# Edits to a minibinder against an acetyltransferase domain-containing protein

The target is an acetyltransferase domain-containing protein, possibly a single domain of it. Its binding site combined two helical stretches with neighboring strands and loops, offering hydrophobic side chains interspersed with charged ones.

Target sequence: MPEIEIRPVSAKDFFSYPEARRLIKEYSKECANRTLAASPPNEDQYLKLEDMGLLKAAGAFNGDTMVGFVVVVFSFVPHFKEETLASTESLFLSKSFRTGNNGLKLLQWARNTAVLFGSAGLFVSAPAGSRLEKLLSHKAEKTNSVFFLEGLCS

Starting binder, 66 residues: MSIPLRQARILLERGREDLERIDADPSVLNEHPNFGGLSAAEEKAELTGMVEDQEAAVERLEAAAQ

Predicted structure:
């Protein structure tokens, strides 16, 4: 059974891993929103958010090989006085490592990171019909549905 | 105060509070495991580093606001 270890990874270091571009490509292929999946990652924006302390990331590792990642972004929530909202901006694990509780390890890291920094909770997005959605249906409350209205004046 | 600075300070305050809770009762780590095979000492060191990174981010934002 392939085991993984979860380690914090700076956004600066993430793009230096040999596996990074492959993992991003795999992630994009599984993205439910085909319009957004065609866009390359905005590395500069990730670095800016991290520099401001509003982005925290981890990698899933098999030995020294990165096989997954999770990115948590913190934002101000206008509804809640002095509260931040934590969200998984991205969450991905290579298909061959989706065994045992490996996917749960990434999710647990993201939740614990959000809670450590005092967020009310963690919002997790999952592609509709995905394995991640099925996992979440057993672990979390579904509070909202998200719908994409494609731009009308393209 | 800018919105990013306010948000970063809130995160720092909460992170410090949570490290204090972990210092007082390490079993808090067992409720919300942040570990893929790490010991409790290794996890606490990791979380301490994350709070230190948050301190640096706040310092950078405060310097930029002057």
């Amino acid at each position: 059974m392939p085991e993984i270890e979860i380690r914090p990874v700076s956004a600066k270091d993430f793009f230096s891993y040999p596996e990074a571009r492959r993992l991003i490509k795999e992630y994009s292929k599984e993205c439910a929103n085909r319009t957004l999946a065609a866009s390359p990652p905005n590395e500069d924006q990730y670095l800016k958010l991290e520099d401001m302390g509003l982005l925290k990331a981890a990698g899933a590792f098999n030995g020294d090989t990165m096989v997954g990642f999770v990115v948590v972004v913190f934002s101000f929530v206008p509804h809640f006085k002095e509260e931040t909202l934590a969200s998984t901006e991205s969450l991905f694990l290579s298909k061959s490592f989706r065994t045992g509780n490996n996917g749960l390890k990434l999710l647990q890291w993201a939740r614990n990171t959000a809670v450590l920094f005092g967020s009310a909770g963690l919002f997790v997005s999952a592609p509709a019909g995905s394995r991640l959605e099925k996992l979440l249906s057993h672990k979390a409350e579904k509070t909202n549905s998200v719908f994409f209205l494609e731009g009308l004046c393209s | 105060m800018s919105i990013p600075l306010r948000q970063a300070r809130i995160l720092l305050e909460r992170g410090r509070e949570d490290l204090e809770r972990i210092d007082a009762d390490p079993s808090v780590l067992n409720e919300h495991p942040n570990f893929g095979g790490l010991s409790a000492a290794e996890e606490k060191a990791e979380l301490t580093g994350m709070v230190e990174d948050q301190e640096a981010a706040v310092e950078r934002l405060e310097a930029a606001a002057q």

Every structure and outcome here was predicted by computation, and none was tested experimentally.

Initially, the binder's first helix ran from target Phe76 toward Leu116 and Phe117, a loop met target Asn112, and the third helix reached from target Trp109 to Asp51. Each mutant was made from, and compared with, the incumbent, meaning the best binder so far.

## p.His32Gln and p.Glu46Ile

Together, p.His32Gln and p.Glu46Ile were predicted to leave the binder holding the target less tightly. Binder His32, in the loop, had hydrogen-bonded to target Arg111 and Asn112, while Glu46 in the third helix rested against target Pro8. The mutant could not be placed reliably, and neither edit can be blamed separately.

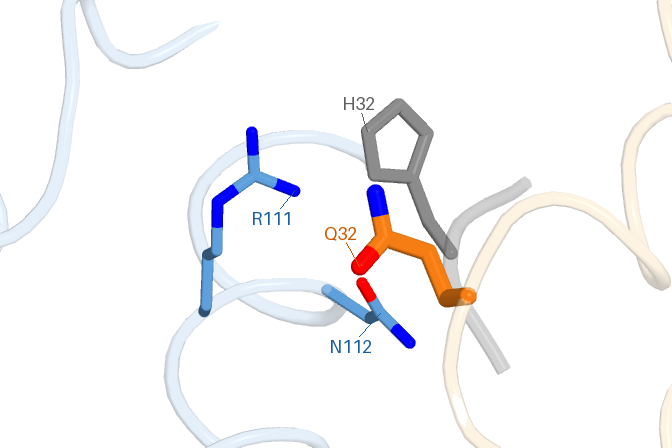
The p.His32Gln edit overlaid on the earlier pose, with the old side chain gray, the new one orange, and target Arg111 and Asn112 blue. Here and below, any dashes link polar atoms that lie close in one sampled model; the text counts only contacts that most of the models share.

## p.Arg60Met

For the binder carrying p.Arg60Met, predicted association was disfavored relative to the incumbent. From the third helix, binder Arg60 had formed a salt bridge with target Asp51 and a hydrogen bond to its backbone. Methionine's side chain can do neither, which may explain why no dependable pose emerged.

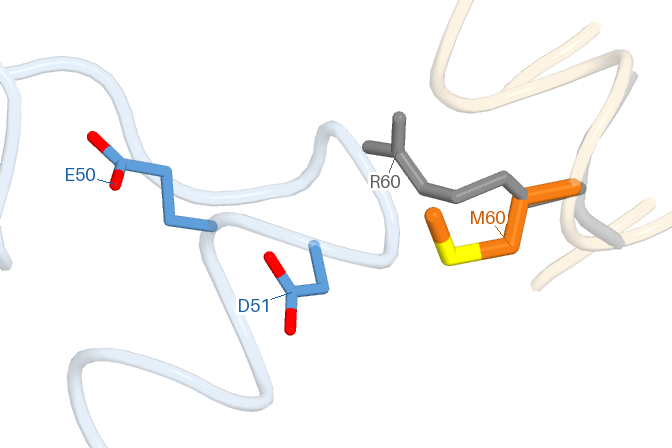
The p.Arg60Met edit beside target Glu50 and Asp51.

## p.Leu61Arg

Introduced into the third helix, p.Leu61Arg was a setback for modelled binding. Binder Leu61 had lain against target Met52. The mutant's placement was uncertain, but a charged group is plausibly a poor partner for that nonpolar side chain.

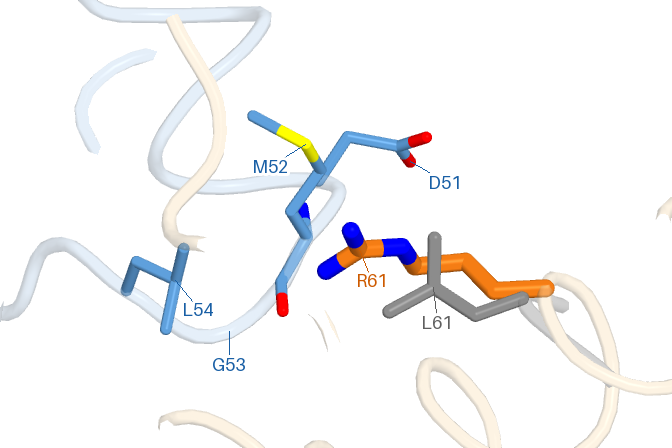
The p.Leu61Arg edit overlaid on the earlier pose, near target Asp51, Met52, Gly53 and Leu54.

## p.Met50Trp

An enlargement in the third helix, p.Met50Trp, weakened predicted binding. Binder Met50 had nestled among target Lys56, Trp109 and Phe117. Tryptophan gave no convincing pose, perhaps because its rigid rings could not fit a space that suited a flexible chain.

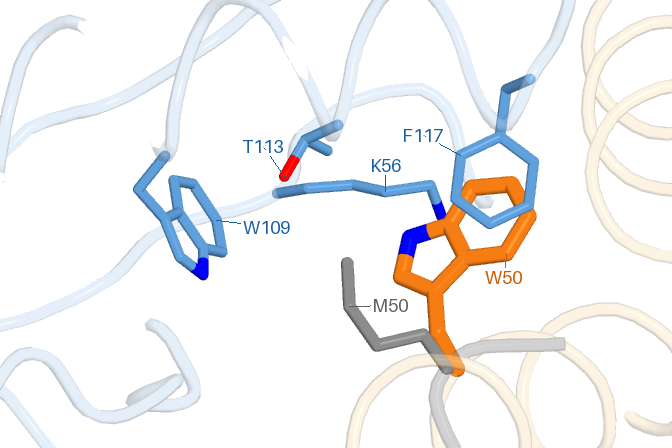
The p.Met50Trp edit overlaid on the earlier pose, among target Lys56, Trp109, Thr113 and Phe117.

## p.Arg14Pro

The p.Arg14Pro edit was predicted to leave binding about as tight as before. In the first helix, proline kept arginine's contacts with target Phe117 and Gly118, and binder Ile10 picked up target Thr84. The positive charge therefore seemed dispensable, but the starting design remained the incumbent.

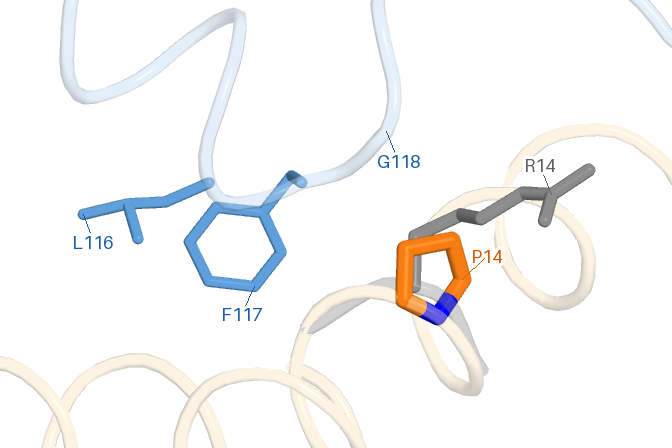
The p.Arg14Pro edit near target Leu116, Phe117 and Gly118.

## p.Phe35Val

With p.Phe35Val, computed association was favored over the incumbent. Binder Phe35, in the loop, had made no consistent contact, whereas valine settled against target Ile6, Lys105, Gln108 and Trp109. Binder His32 also gained target Val115, and binder Met50 and Val51 both reached target Leu116. The smaller hydrophobic side chain probably let the loop seat where a phenyl ring could not. This edit was carried forward.

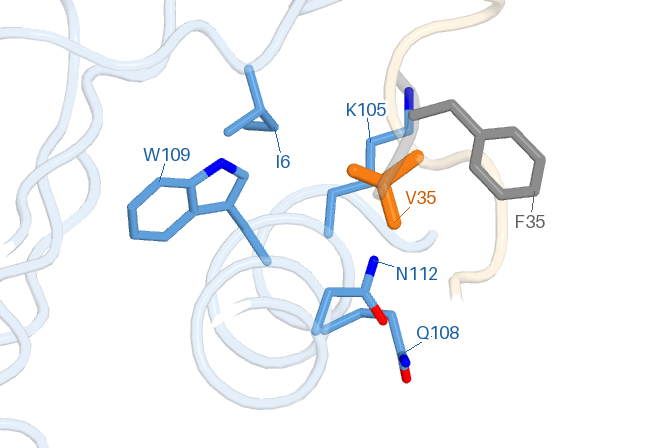
The p.Phe35Val edit among target Ile6, Lys105, Gln108, Trp109 and Asn112.

## p.Ala57Gly

Placed in the third helix, p.Ala57Gly set predicted binding back. Binder Ala57 had only grazed target Asp51, Met52 and Gly53, so contacts hardly explain why the mutant lacked a reliable pose. Glycine's flexibility may have destabilized the helix.

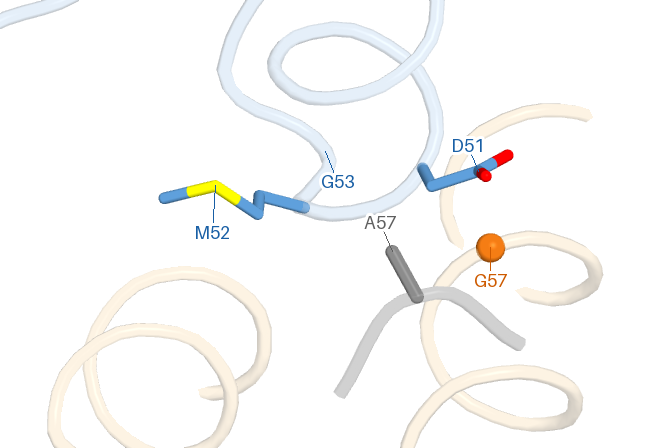
The p.Ala57Gly edit beside target Asp51, Met52 and Gly53.

## p.Leu47Ala and p.Leu61Tyr

A pair of third-helix edits, p.Leu47Ala and p.Leu61Tyr, greatly weakened modelled binding. Binder Leu47 had brushed target Leu116, and binder Leu61 had leaned on target Met52. No trustworthy pose remained. Lost hydrophobic bulk at one position or crowding at the other could have been responsible.

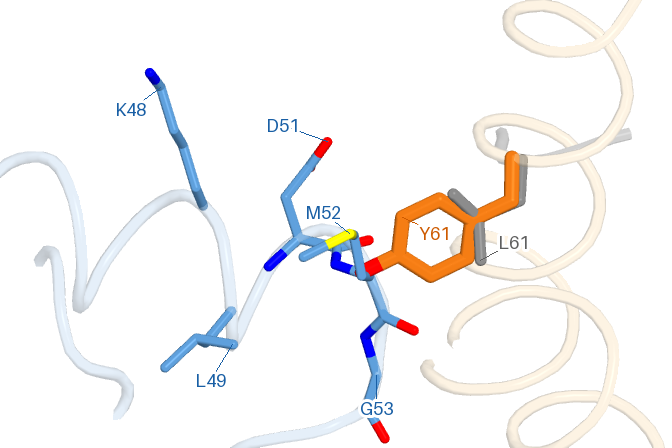
The p.Leu61Tyr edit overlaid on the earlier pose, near target Lys48, Leu49, Asp51 and Met52.

## p.Gln7Leu

The p.Gln7Leu edit was predicted to make the binder hold the target far more tightly. In the first helix, binder Gln7 had contacted target Leu54, Ser75 and Phe76, hydrogen-bonding to the Ser75 backbone. Leucine gave up that bond but kept those neighbors and added target Thr84, while binder Ile10 gained target Phe76.

Binder Arg14 also lost a hydrogen bond to the backbone of target Gly118. Burying a nonpolar side chain in this largely hydrophobic patch apparently outweighed both losses, and the edit joined p.Phe35Val in the incumbent.

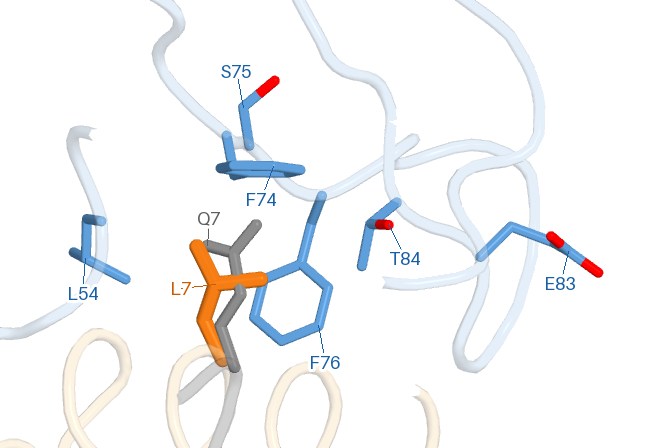
The p.Gln7Leu edit among target Leu54, Phe74, Ser75, Phe76 and Thr84.

## p.Leu7Ile and p.Gln54Phe

For the mutant carrying p.Leu7Ile and p.Gln54Phe, predicted association was strongly disfavored. Isoleucine branches closer to the backbone than leucine and may have fitted poorly beside target Leu54 and Phe76. Phenylalanine, in the third helix, could not replace the hydrogen bonds from binder Gln54 to target Lys56 and the Gly53 backbone. The pose was unresolved, and either edit might have been the cause.

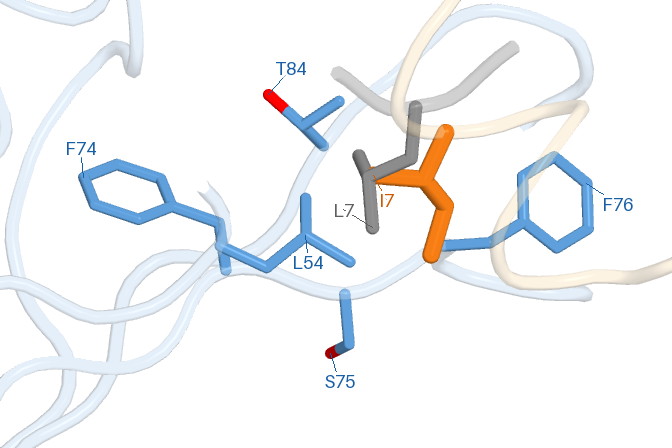
The p.Leu7Ile edit near target Leu54, Phe74, Ser75, Phe76 and Thr84.

## p.Ala8Leu

Introduced into the first helix, p.Ala8Leu was a large setback for computed binding. Binder Ala8 had lightly touched target Met52 and Leu54, and the mutant had no credible placement. Despite the hydrophobic neighbors, there was probably too little room for leucine.

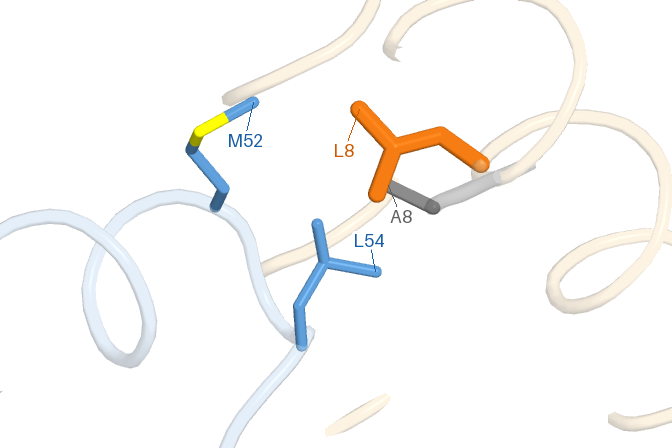
The p.Ala8Leu edit beside target Met52 and Leu54.

## p.Ile10Arg

A new charge in the first helix, p.Ile10Arg, sharply weakened predicted binding. Binder Ile10 had rested on target Phe76 and Glu82, whereas arginine offered only a hydrogen bond to the Glu82 backbone. Binder Arg6 also lost its bond to the backbone of target Lys81. The new polar contact seemed a poor trade for covering an aromatic ring.

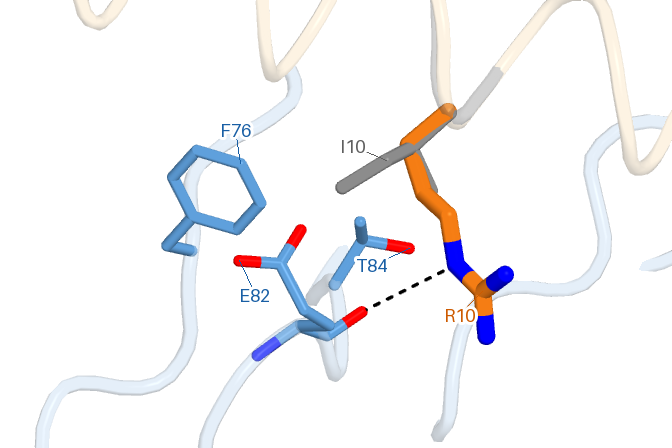
The p.Ile10Arg edit near target Phe76, Glu82 and Thr84.

## p.Asp18Val

The p.Asp18Val edit left the binder about as tightly bound in the prediction. Valine touched target Leu116 from the first helix just as aspartate had, so the added hydrophobicity brought no new partner. The incumbent stayed.

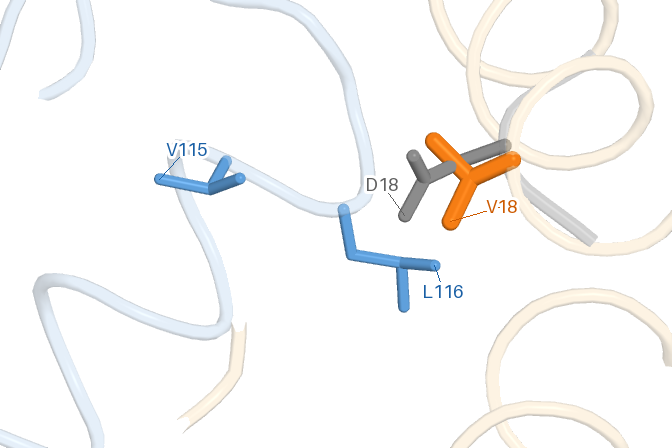
The p.Asp18Val edit beside target Val115 and Leu116.

## p.Gly15Leu

With p.Gly15Leu, modelled association was heavily disfavored relative to the incumbent. Binder Gly15, in the first helix, had skimmed target Leu116 and Phe117, and leucine engaged both. However, binder His32 and Leu47 lost target Leu116, and binder Glu46 lost target Pro8. The added bulk probably acted as a wedge, holding other parts of the binder away.

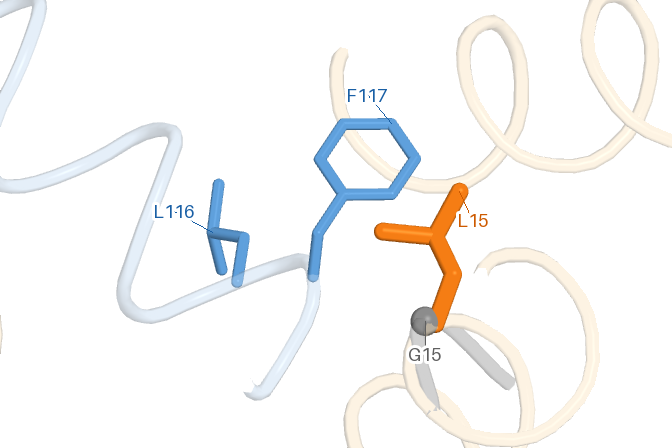
The p.Gly15Leu edit against target Leu116 and Phe117.

## p.His32Tyr and p.Leu47Tyr

Introduced together, p.His32Tyr and p.Leu47Tyr improved predicted binding. In the loop, binder Tyr32 kept histidine's contacts with target Val115 and Leu116 and added Asn112. In the third helix, binder Tyr47 stayed on target Leu116, and binder Val51 gained target Phe117. The broader rings may have covered this target helix more fully, though neither edit can be credited alone. Both were carried forward.

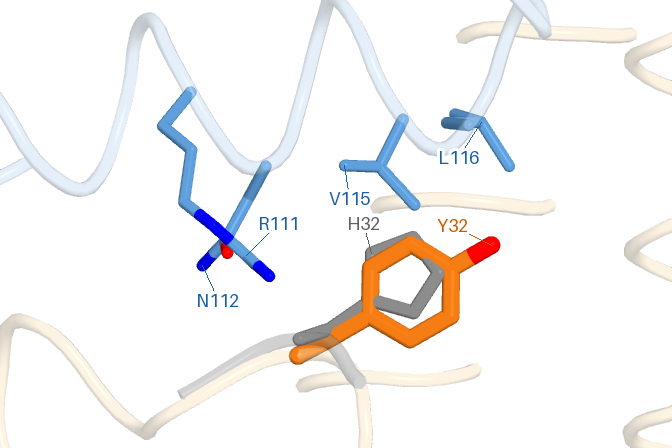
The p.His32Tyr edit near target Arg111, Asn112, Val115 and Leu116.

## p.Pro4Leu and p.Ala57His

Enlargements in the first and third helices, p.Pro4Leu and p.Ala57His, weakened computed binding. Both original residues had touched target Met52. Leucine kept that contact and added target Leu54, while histidine instead met target Glu50, Asp51 and Gly53, hydrogen-bonding to the backbones of the first two. Binder Arg60 lost its salt bridge with target Asp51, which may have cost more than the new contacts returned.

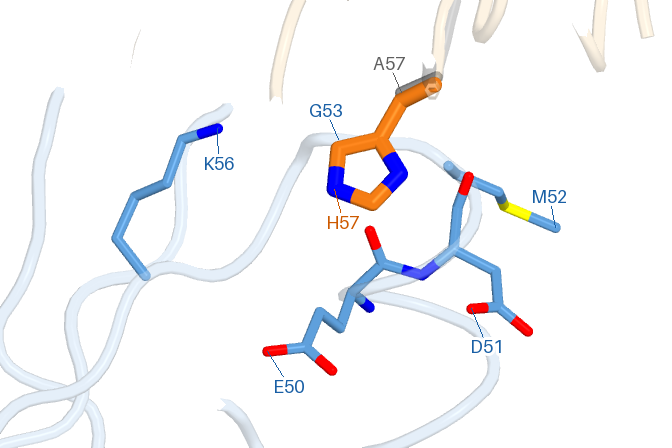
The p.Ala57His edit among target Glu50, Asp51, Met52 and Gly53.

## p.Asp18Phe

The p.Asp18Phe edit was predicted to leave binding roughly unchanged. Phenylalanine extended this first-helix contact from target Leu116 to Val115, and binder Arg14 gained a hydrogen bond to the backbone of target Glu82. Meanwhile, binder Tyr32 traded target Asn112 and Leu116 for Arg111, and binder Glu31 lost its backbone hydrogen bond to that arginine. Gains and losses apparently cancelled, and the edit was not kept.

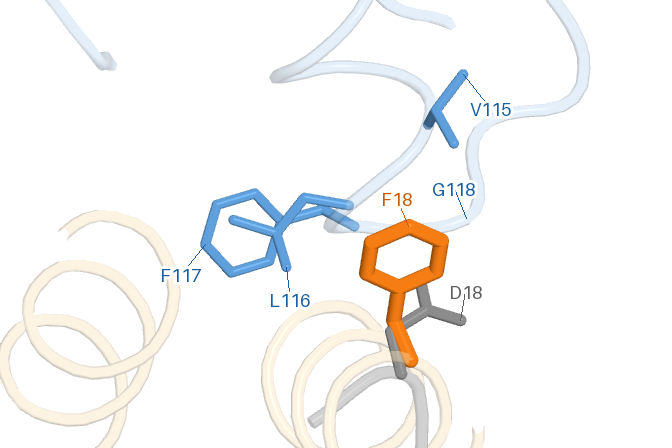
The p.Asp18Phe edit beside target Val115, Leu116, Phe117 and Gly118.

## The final design and what the target wants

The best design of the series carried p.Gln7Leu, p.His32Tyr, p.Phe35Val and p.Leu47Tyr. It ranked far above the start, with a confidently predicted interface.

Final binder: MSIPLRLARILLERGREDLERIDADPSVLNEYPNVGGLSAAEEKAEYTGMVEDQEAAVERLEAAAQ

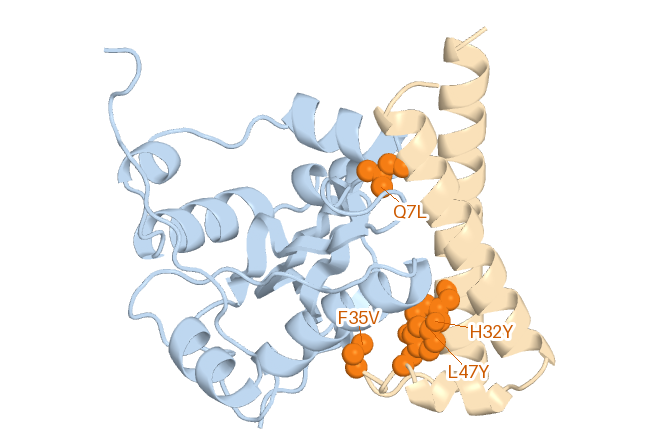
The whole final complex, with the target pale blue, the binder pale orange, and side chains that differ from the start as orange spheres.

The predictions favor closely fitted hydrophobic side chains: binder Leu7 and Ile10 around target Phe76, a compact Val35 against target Ile6 and Trp109, a flexible Met50 between target Trp109 and Phe117, and Leu61 on target Met52. Binder Tyr32 and Tyr47 are favored as a pair around target Leu116. Binder Leu11 and Val51 also covered target Phe117, though neither was varied.

Among polar contacts, the predictions favor keeping binder Arg60 paired with target Asp51 and, less certainly, binder Gln54 bonded to target Gly53 and Lys56. Binder positions 14 and 18 tolerated the replacements tried. The changes disfavored in the binder are extra bulk at positions 8, 15 and 50, arginine in place of hydrophobic residues at 10 and 61, and glycine at 57.